# Tuning a nanobody against an MmcQ/YjbR family protein

A leucine on an alanine-rich helix is the landmark of this site on the target, an MmcQ/YjbR family DNA-binding protein from a Chloroflexota bacterium. All structures and outcomes below are computed, and none comes from an experiment.

Target sequence: MTDRSNGHGPSDLAAAVELAVAGLDDVERREAESAVEFARAGRVFAVVEGQSASYRLTPAVARAALGTPDTTPSQRGSDWVTFRPLTLDRFALDRAIAWLESAWRKAAT

Starting nanobody: QVQLQESGGGLVQAGGSLRLSCAASGNKRGLKILGWYRQAPGKEREFVAAINVNGTTLYADSVKGRFTISRDNAKNTVYLQMNSLKPEDTAVYYCASIIGGYWGQGTQVTVSS

Here is the predicted structure of the unmutated complex.
Amino acid sequence: MTDRSNGHGPSDLAAAVELAVAGLDDVERREAESAVEFARAGRVFAVVEGQSASYRLTPAVARAALGTPDTTPSQRGSDWVTFRPLTLDRFALDRAIAWLESAWRKAAT
Amino acid sequence: QVQLQESGGGLVQAGGSLRLSCAASGNKRGLKILGWYRQAPGKEREFVAAINVNGTTLYADSVKGRFTISRDNAKNTVYLQMNSLKPEDTAVYYCASIIGGYWGQGTQVTVSS
């Protein structure tokens, strides 16, 4: 493991997602034993668990996301993508926030 | 489009304080999350702090408790108050529009022992 990003603790991604969620309307936050879920109108659209975030995305956005580093398909469902960045740099933050907003928009319906 | 203009860098003795400012302008989305990164010579650029429009903050562990980020939404200006400065805080500090993907030009902070 590299130490080049050691200014970020294990919860940096979680805190970044929380930072971004605070700017979104109509989000319900649910804490569970190992995860924090975010829902809109009862529909869970994002989950932070440990050092990963999972997003429920449209098929097109999910396909594009899976073409970028540190993403994998999610066990949560076929329209879910898991993001586990090794380094939480500006580009990783950009992607985490953009997918959060995309998932939030999808959850409107 | 986001424009970022930094100020307040300089030379300061260890244990001292310095306050950085960044005047931001642009579309609302690009101004929602503003922050600071820094880059020391020979090192990769690293995250320092961020603040969203409603005042929620995020700090790197290395500066938590010593640095405070704040913003004035009427002026769209973000500030970084840096206290208890150490020589390892020496770096070029960049204001950033995190959602917009824009950077300022950077301002040098040098902490002498």

Numbering runs sequentially along each chain, without an antibody scheme. That leucine is target L19, initially touched by the nanobody's I33, N52 and T56. On a second target helix, E101 forms a salt bridge with nanobody R29, I97 meets nanobody I99, and R90 rests against the framework. Mutations always refer to the nanobody.

## 1. Y102L

Predicted binding is essentially unchanged by Y102L. This CDR3 position only grazes target R90, whether as tyrosine or leucine, so it probably contributes little. The starting design remains the running best.

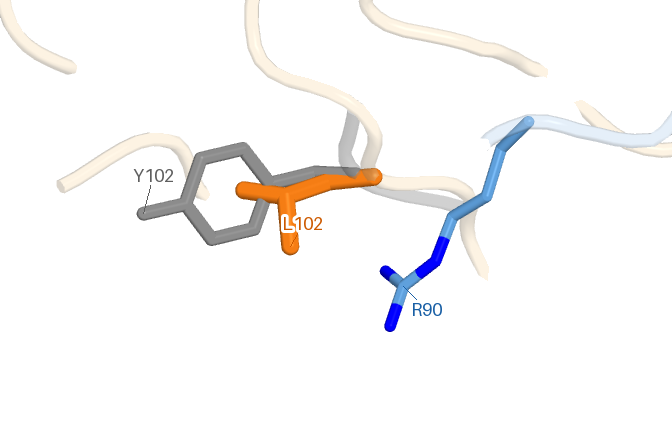
Y102L near target R90, with the old binder laid onto the new pose; close-ups show old side chains in gray, new ones in orange and target residues in blue. These views use one predicted model apiece and draw its polar contacts as dashes; a bond that most other predictions lack is treated as absent in the text.

## 2. K32R

K32R has a large positive predicted effect. The CDR1 lysine only brushes target G23, whereas arginine hydrogen-bonds to the target backbone at A20 and A22, packs against L24 and forms a salt bridge with E101.

Arginine's guanidinium group can donate hydrogen bonds in several directions, which plausibly suits the backbone carbonyls near this helix end. This variant becomes the running best.

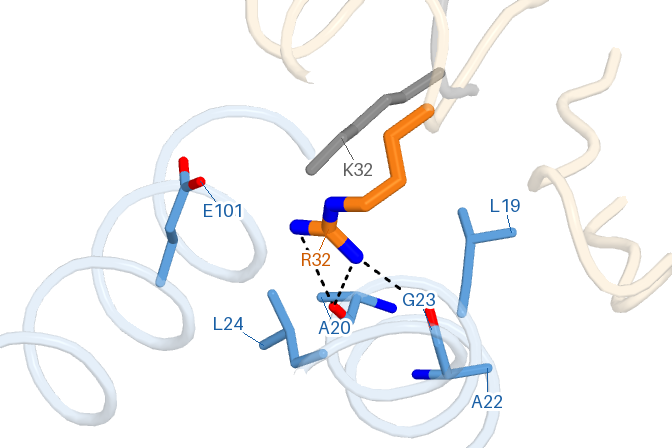
K32R with target L19, A20, A22, G23, L24 and E101.

## 3. R29F, I33L, I99F

The combination of R29F, I33L and I99F scores far below the running best. In CDR1, R29 originally pairs with target E101, though close to the like-charged R105, and I33 touches target L19 and I97. I99 in CDR3 also leans on E101. The variant has no reliable pose, so its contacts cannot be read, and it is dropped.

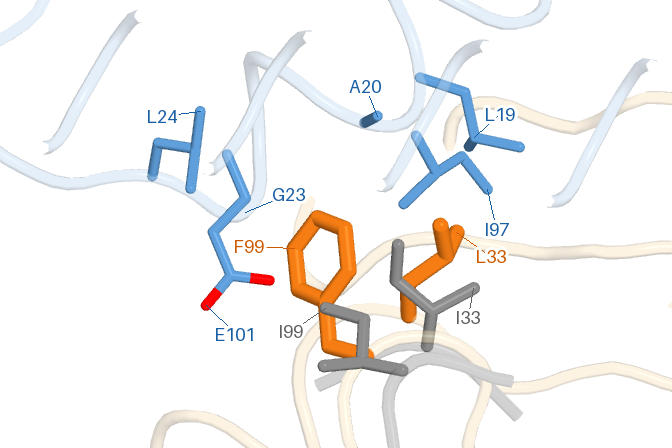
I99F and I33L with target L19, A20, G23, L24, I97 and E101.

## 4. R32V, N52F, I98G

With R32V, N52F and I98G, predicted binding is sharply reduced. Valine cannot reproduce R32's polar contacts, and a phenylalanine side chain cannot make the hydrogen bonds from N52, in CDR2, to the target backbone at L19 and A22. I98 in CDR3 has only marginal contacts to lose. No dependable pose emerges to separate these effects, and the variant is discarded.

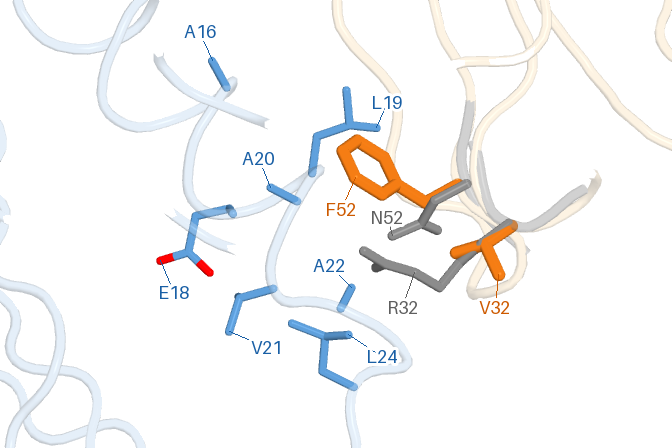
N52F and R32V laid onto the earlier design's pose, near target L19, A20, A22 and L24.

## 5. I98L, I99F

Pairing I98L with I99F underperforms in silico. Position 98 stays peripheral, while F99 adds target I97 to the existing E101 contact. However, the pose shifts: although nanobody I33 gains target A20, R32 loses both backbone hydrogen bonds and its packing on target L24. Those losses may outweigh the gains, and neither mutation is kept.

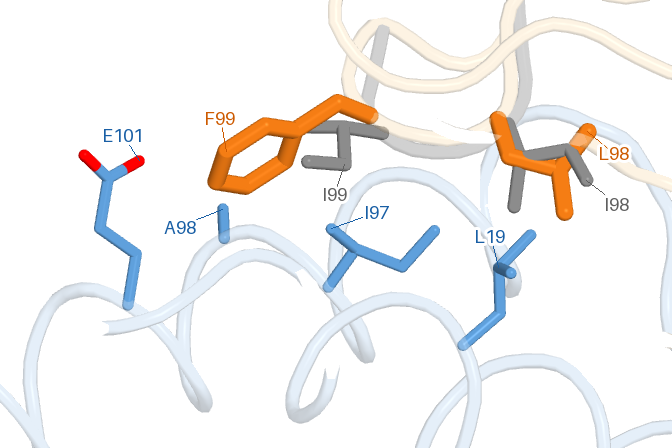
I99F and I98L with target L19, I97, A98 and E101, the old binder laid onto the new pose.

## 6. R29F, I99F

The modelled interaction gets much weaker with R29F and I99F. Both original side chains touch target E101, and the variant removes a salt bridge while adding two rings. It yields no convincing pose and is set aside. Since this repeats variant 3 without I33L, that mutation is not needed for the large drop.

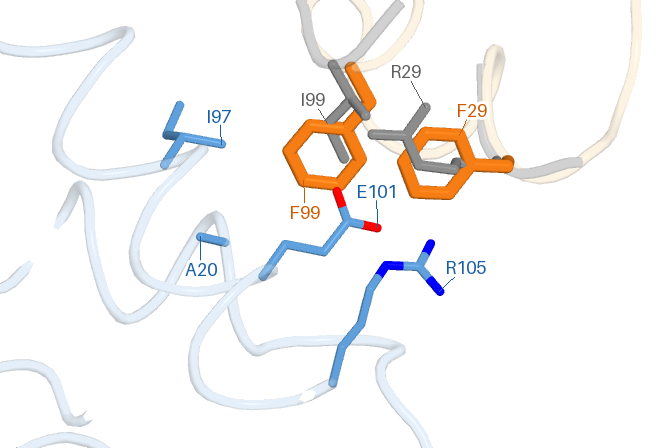
R29F and I99F laid onto the earlier design's pose, beside target A20, I97, E101 and R105.

## 7. R32S, N54S, T57V

Together, R32S, N54S and T57V have a strongly negative predicted effect. Serine lacks R32's reach and charge. In CDR2, N54 originally packs on target A22 and T57 skims target L19. Losing the arginine is a reasonable suspect, but three changes and an uncertain pose leave the cause open. The running best stands.

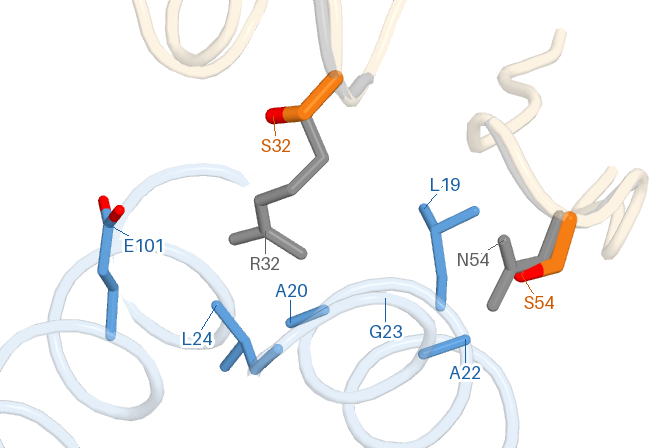
R32S and N54S laid onto the earlier design's pose, near target L19, A20, A22, G23, L24 and E101.

## 8. T56S, I98S

A variant carrying T56S and I98S falls far below the running best in silico. T56 in CDR2 packs on target L19, whereas S56, one methyl group smaller, only grazes target A22 and D25. The pose shifts, S98 moves onto L19, and nanobody K64 loses a salt bridge to target D12. Trimming these side chains may unsettle the fit, and both are restored.

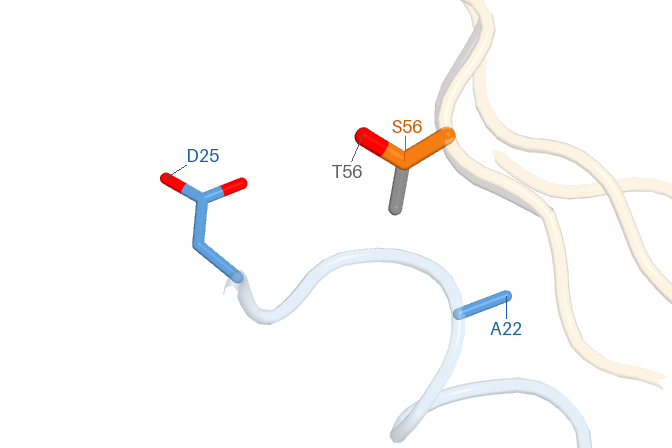
T56S with target A22 and D25, the old binder laid onto the new pose.

## 9. R29T, L58N, I99L

Predicted binding drops steeply with R29T, L58N and I99L. L58 in CDR2 normally covers target A15, A16, L19 and L93, a nonpolar patch that seems a poor home for asparagine. The other two mutations alter both residues' approach to target E101, removing R29's charge. Without a trustworthy pose the effects cannot be apportioned, and none is retained.

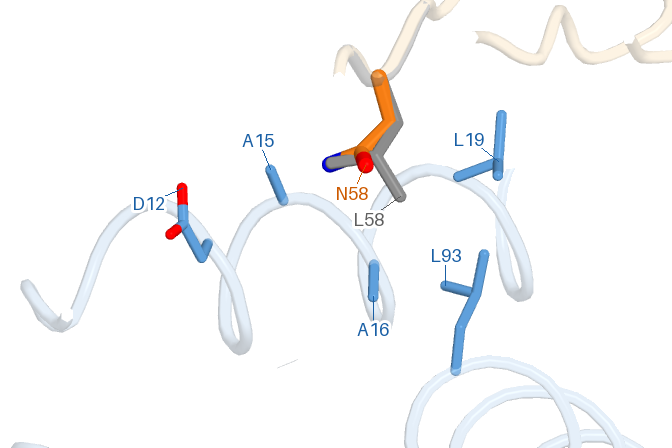
L58N laid onto the earlier design's pose, with target D12, A15, A16, L19 and L93.

## 10. I33L, N52A, I99F

Combining I33L, N52A and I99F outperforms the running best in silico by a wide margin. The pose shifts, and where I99 packs only on target E101, F99 spans A20, G23, L24, I97 and E101. L33 keeps target L19 but leaves I97. A52 gives up the asparagine's hydrogen bonds and simply rests on target A22.

R32 trades its contacts with target A20, A22 and L24 for a hydrogen bond to the G23 backbone and a salt bridge with D25. The backbone of framework R45 also gains a hydrogen bond to target R90.

I99F appears in three earlier variants that lose ground, so context matters. Perhaps the smaller residue 52 lets the ring settle between the helices, though no variant tests N52A alone. All three mutations carry forward.

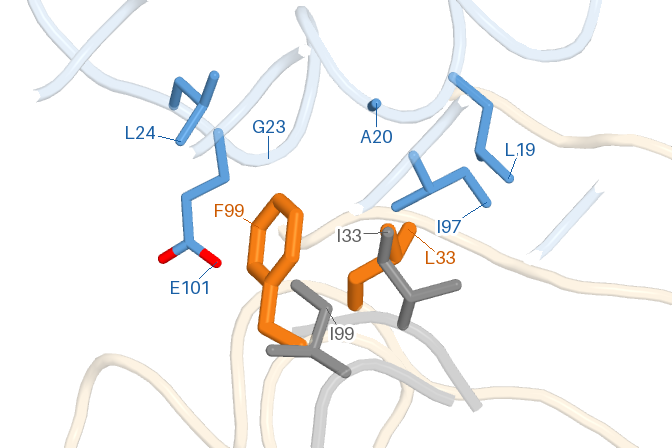
I99F and I33L with target L19, A20, G23, L24, I97 and E101.

## 11. Y59F, F99W

Y59F with F99W makes the modelled interaction much weaker. In CDR2, position 59 loses a faint contact with target P10. W99 keeps most of phenylalanine's partners but misses target G23, while R32 loses its hydrogen bond there and R29 its packing on target E101. The larger ring may crowd its neighbours, although Y59F could contribute. Neither is adopted.

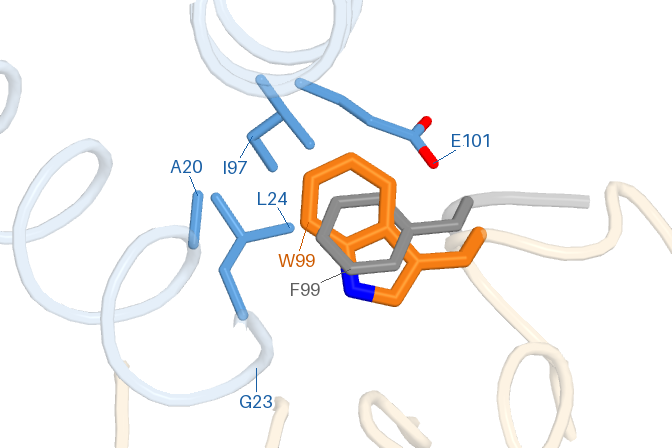
F99W with target A20, G23, L24, I97 and E101.

## 12. A50H, I51K, F99L

The predicted effect of A50H, I51K and F99L is heavily negative. In CDR2, A50 sits against target L19, where histidine may be too bulky, and lysine adds a charge at position 51, which barely reaches L19. Leucine also offers less surface than F99. With no credible pose these remain guesses, and the running best is kept.

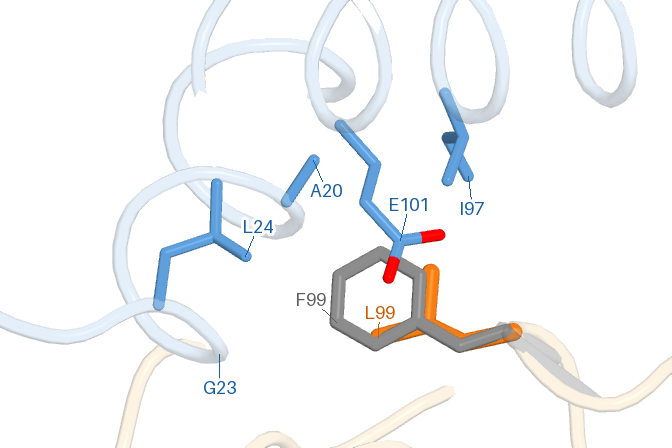
F99L laid onto the earlier design's pose, among target A20, G23, L24, I97 and E101.

## 13. I51L, F99Y

Predicted binding is reduced by I51L and F99Y. Position 51 loses its slight touch on target L19, which T56 now contacts. Y99 hydrogen-bonds to the target A20 backbone and keeps the ring's other partners, but R29 stops packing on target E101. The new bond may not repay the cost of burying a hydroxyl, though I51L confounds that reading. The variant is not kept.

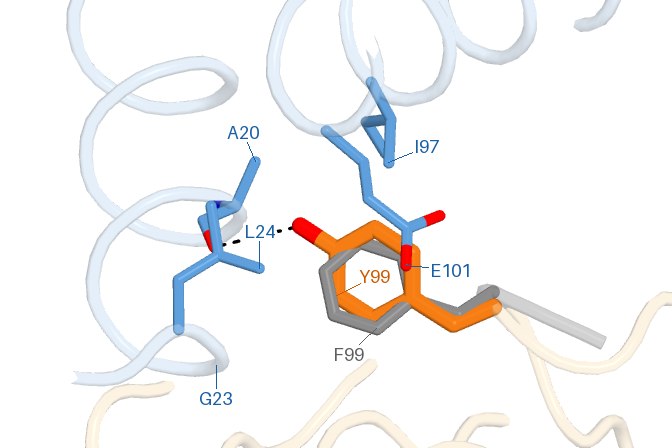
F99Y with target A20, G23, L24, I97 and E101.

## 14. R32H, L33G, T56S

Introducing R32H, L33G and T56S gives a design that scores far below the running best. It adopts a different pose, in which H32 has no stable target contact, so this position's links to target G23 and D25 disappear. G33 hardly reaches target L19. S56 gains a hydrogen bond to the target A22 backbone, apparently too little compensation, and all three are rejected.

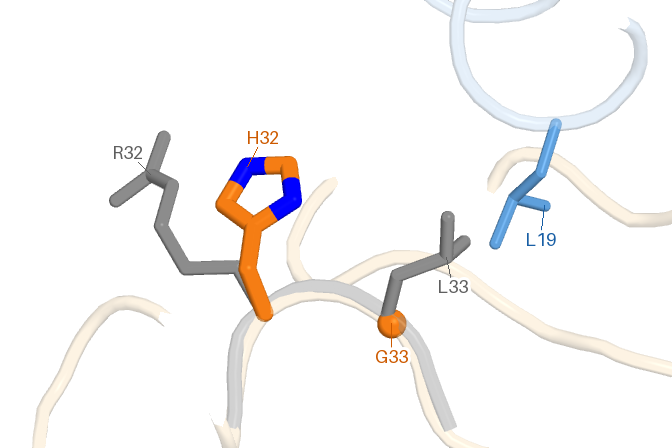
R32H and L33G near target L19, the old binder laid onto the new pose.

## 15. F99R

On its own, F99R greatly weakens the modelled interaction. Arginine forms salt bridges with target D94 and E101 and packs on I97 and A98, but abandons A20, G23 and L24. The pose shifts, and nanobody R29, T56 and I98 each lose a packing contact. This single mutation suggests that filling the space between the helices matters more here than pairing charges. F99 stays.

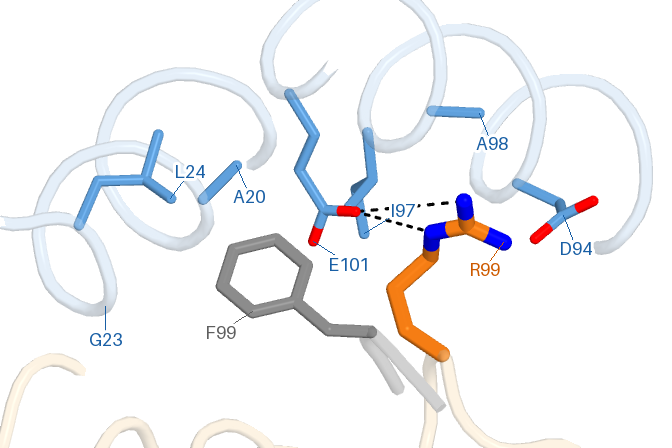
F99R with target A20, G23, L24, D94, I97, A98 and E101.

## 16. R29Y, T56V

R29Y and T56V leave predicted binding about the same. Y29 replaces the salt bridge to target E101 with a hydrogen bond, adds packing on L24 and removes a positive charge near R105. V56 touches target L19 as well as A22. The salt bridge therefore looks replaceable in this setting, but the running best is unchanged.

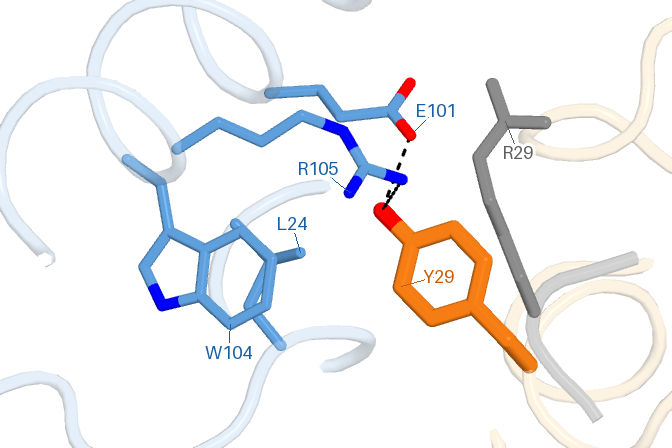
R29Y with target L24, E101, W104 and R105.

## 17. V53I, I98L

With V53I and I98L, predicted binding is improved. Position 53 in CDR2 still only skims target A22, and L98 actually has less contact with target I97 than I98 does. Elsewhere, L33 gains I97 and T56 gains target L19. The direct contacts do not explain the result, which may come from subtle loop repositioning. Both mutations are kept.

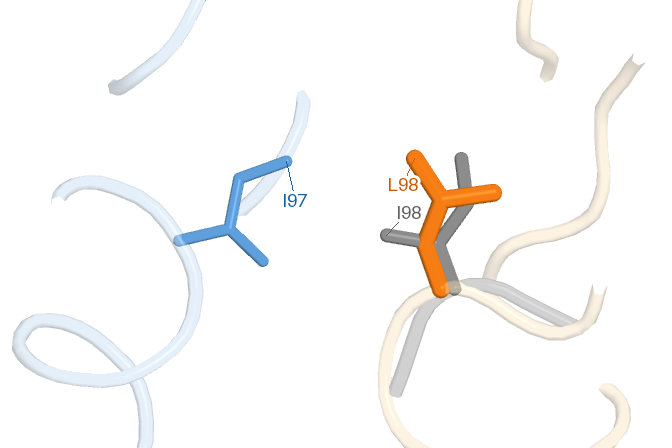
I98L beside target I97.

## What this target wants

Variant 17 is the best design overall. It carries K32R, I33L, N52A, V53I, I98L and I99F, scores far above the start and has a confidently predicted interface.

Final nanobody: QVQLQESGGGLVQAGGSLRLSCAASGNKRGLRLLGWYRQAPGKEREFVAAIAINGTTLYADSVKGRFTISRDNAKNTVYLQMNSLKPEDTAVYYCASLFGGYWGQGTQVTVSS

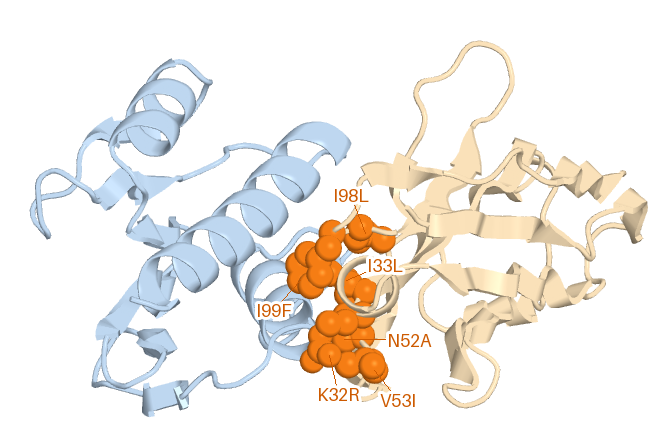
The final complex, with the target pale blue, the nanobody pale orange and side chains that differ from the start as orange spheres.

The predictions favor arginine at nanobody position 32, reaching the target's G23 backbone and D25, and phenylalanine at 99, lying across target A20, G23, L24, I97 and E101. That ring does well alongside L33 and a small A52.

They also favor nonpolar cover for target L19 from positions 33, 50, 56 and 58, with threonine or valine at 56. Position 29 accepts arginine or, together with V56, tyrosine against target E101. Framework Y37, R45 and F47 complete the interface around target R90, L93 and P10.

The clearest thing to avoid is arginine at 99. The predictions also lean against other replacements for F99, shorter residues at 32, serine at 56 and polar substitutions at 50 or 58, although those appear only in combination with other mutations.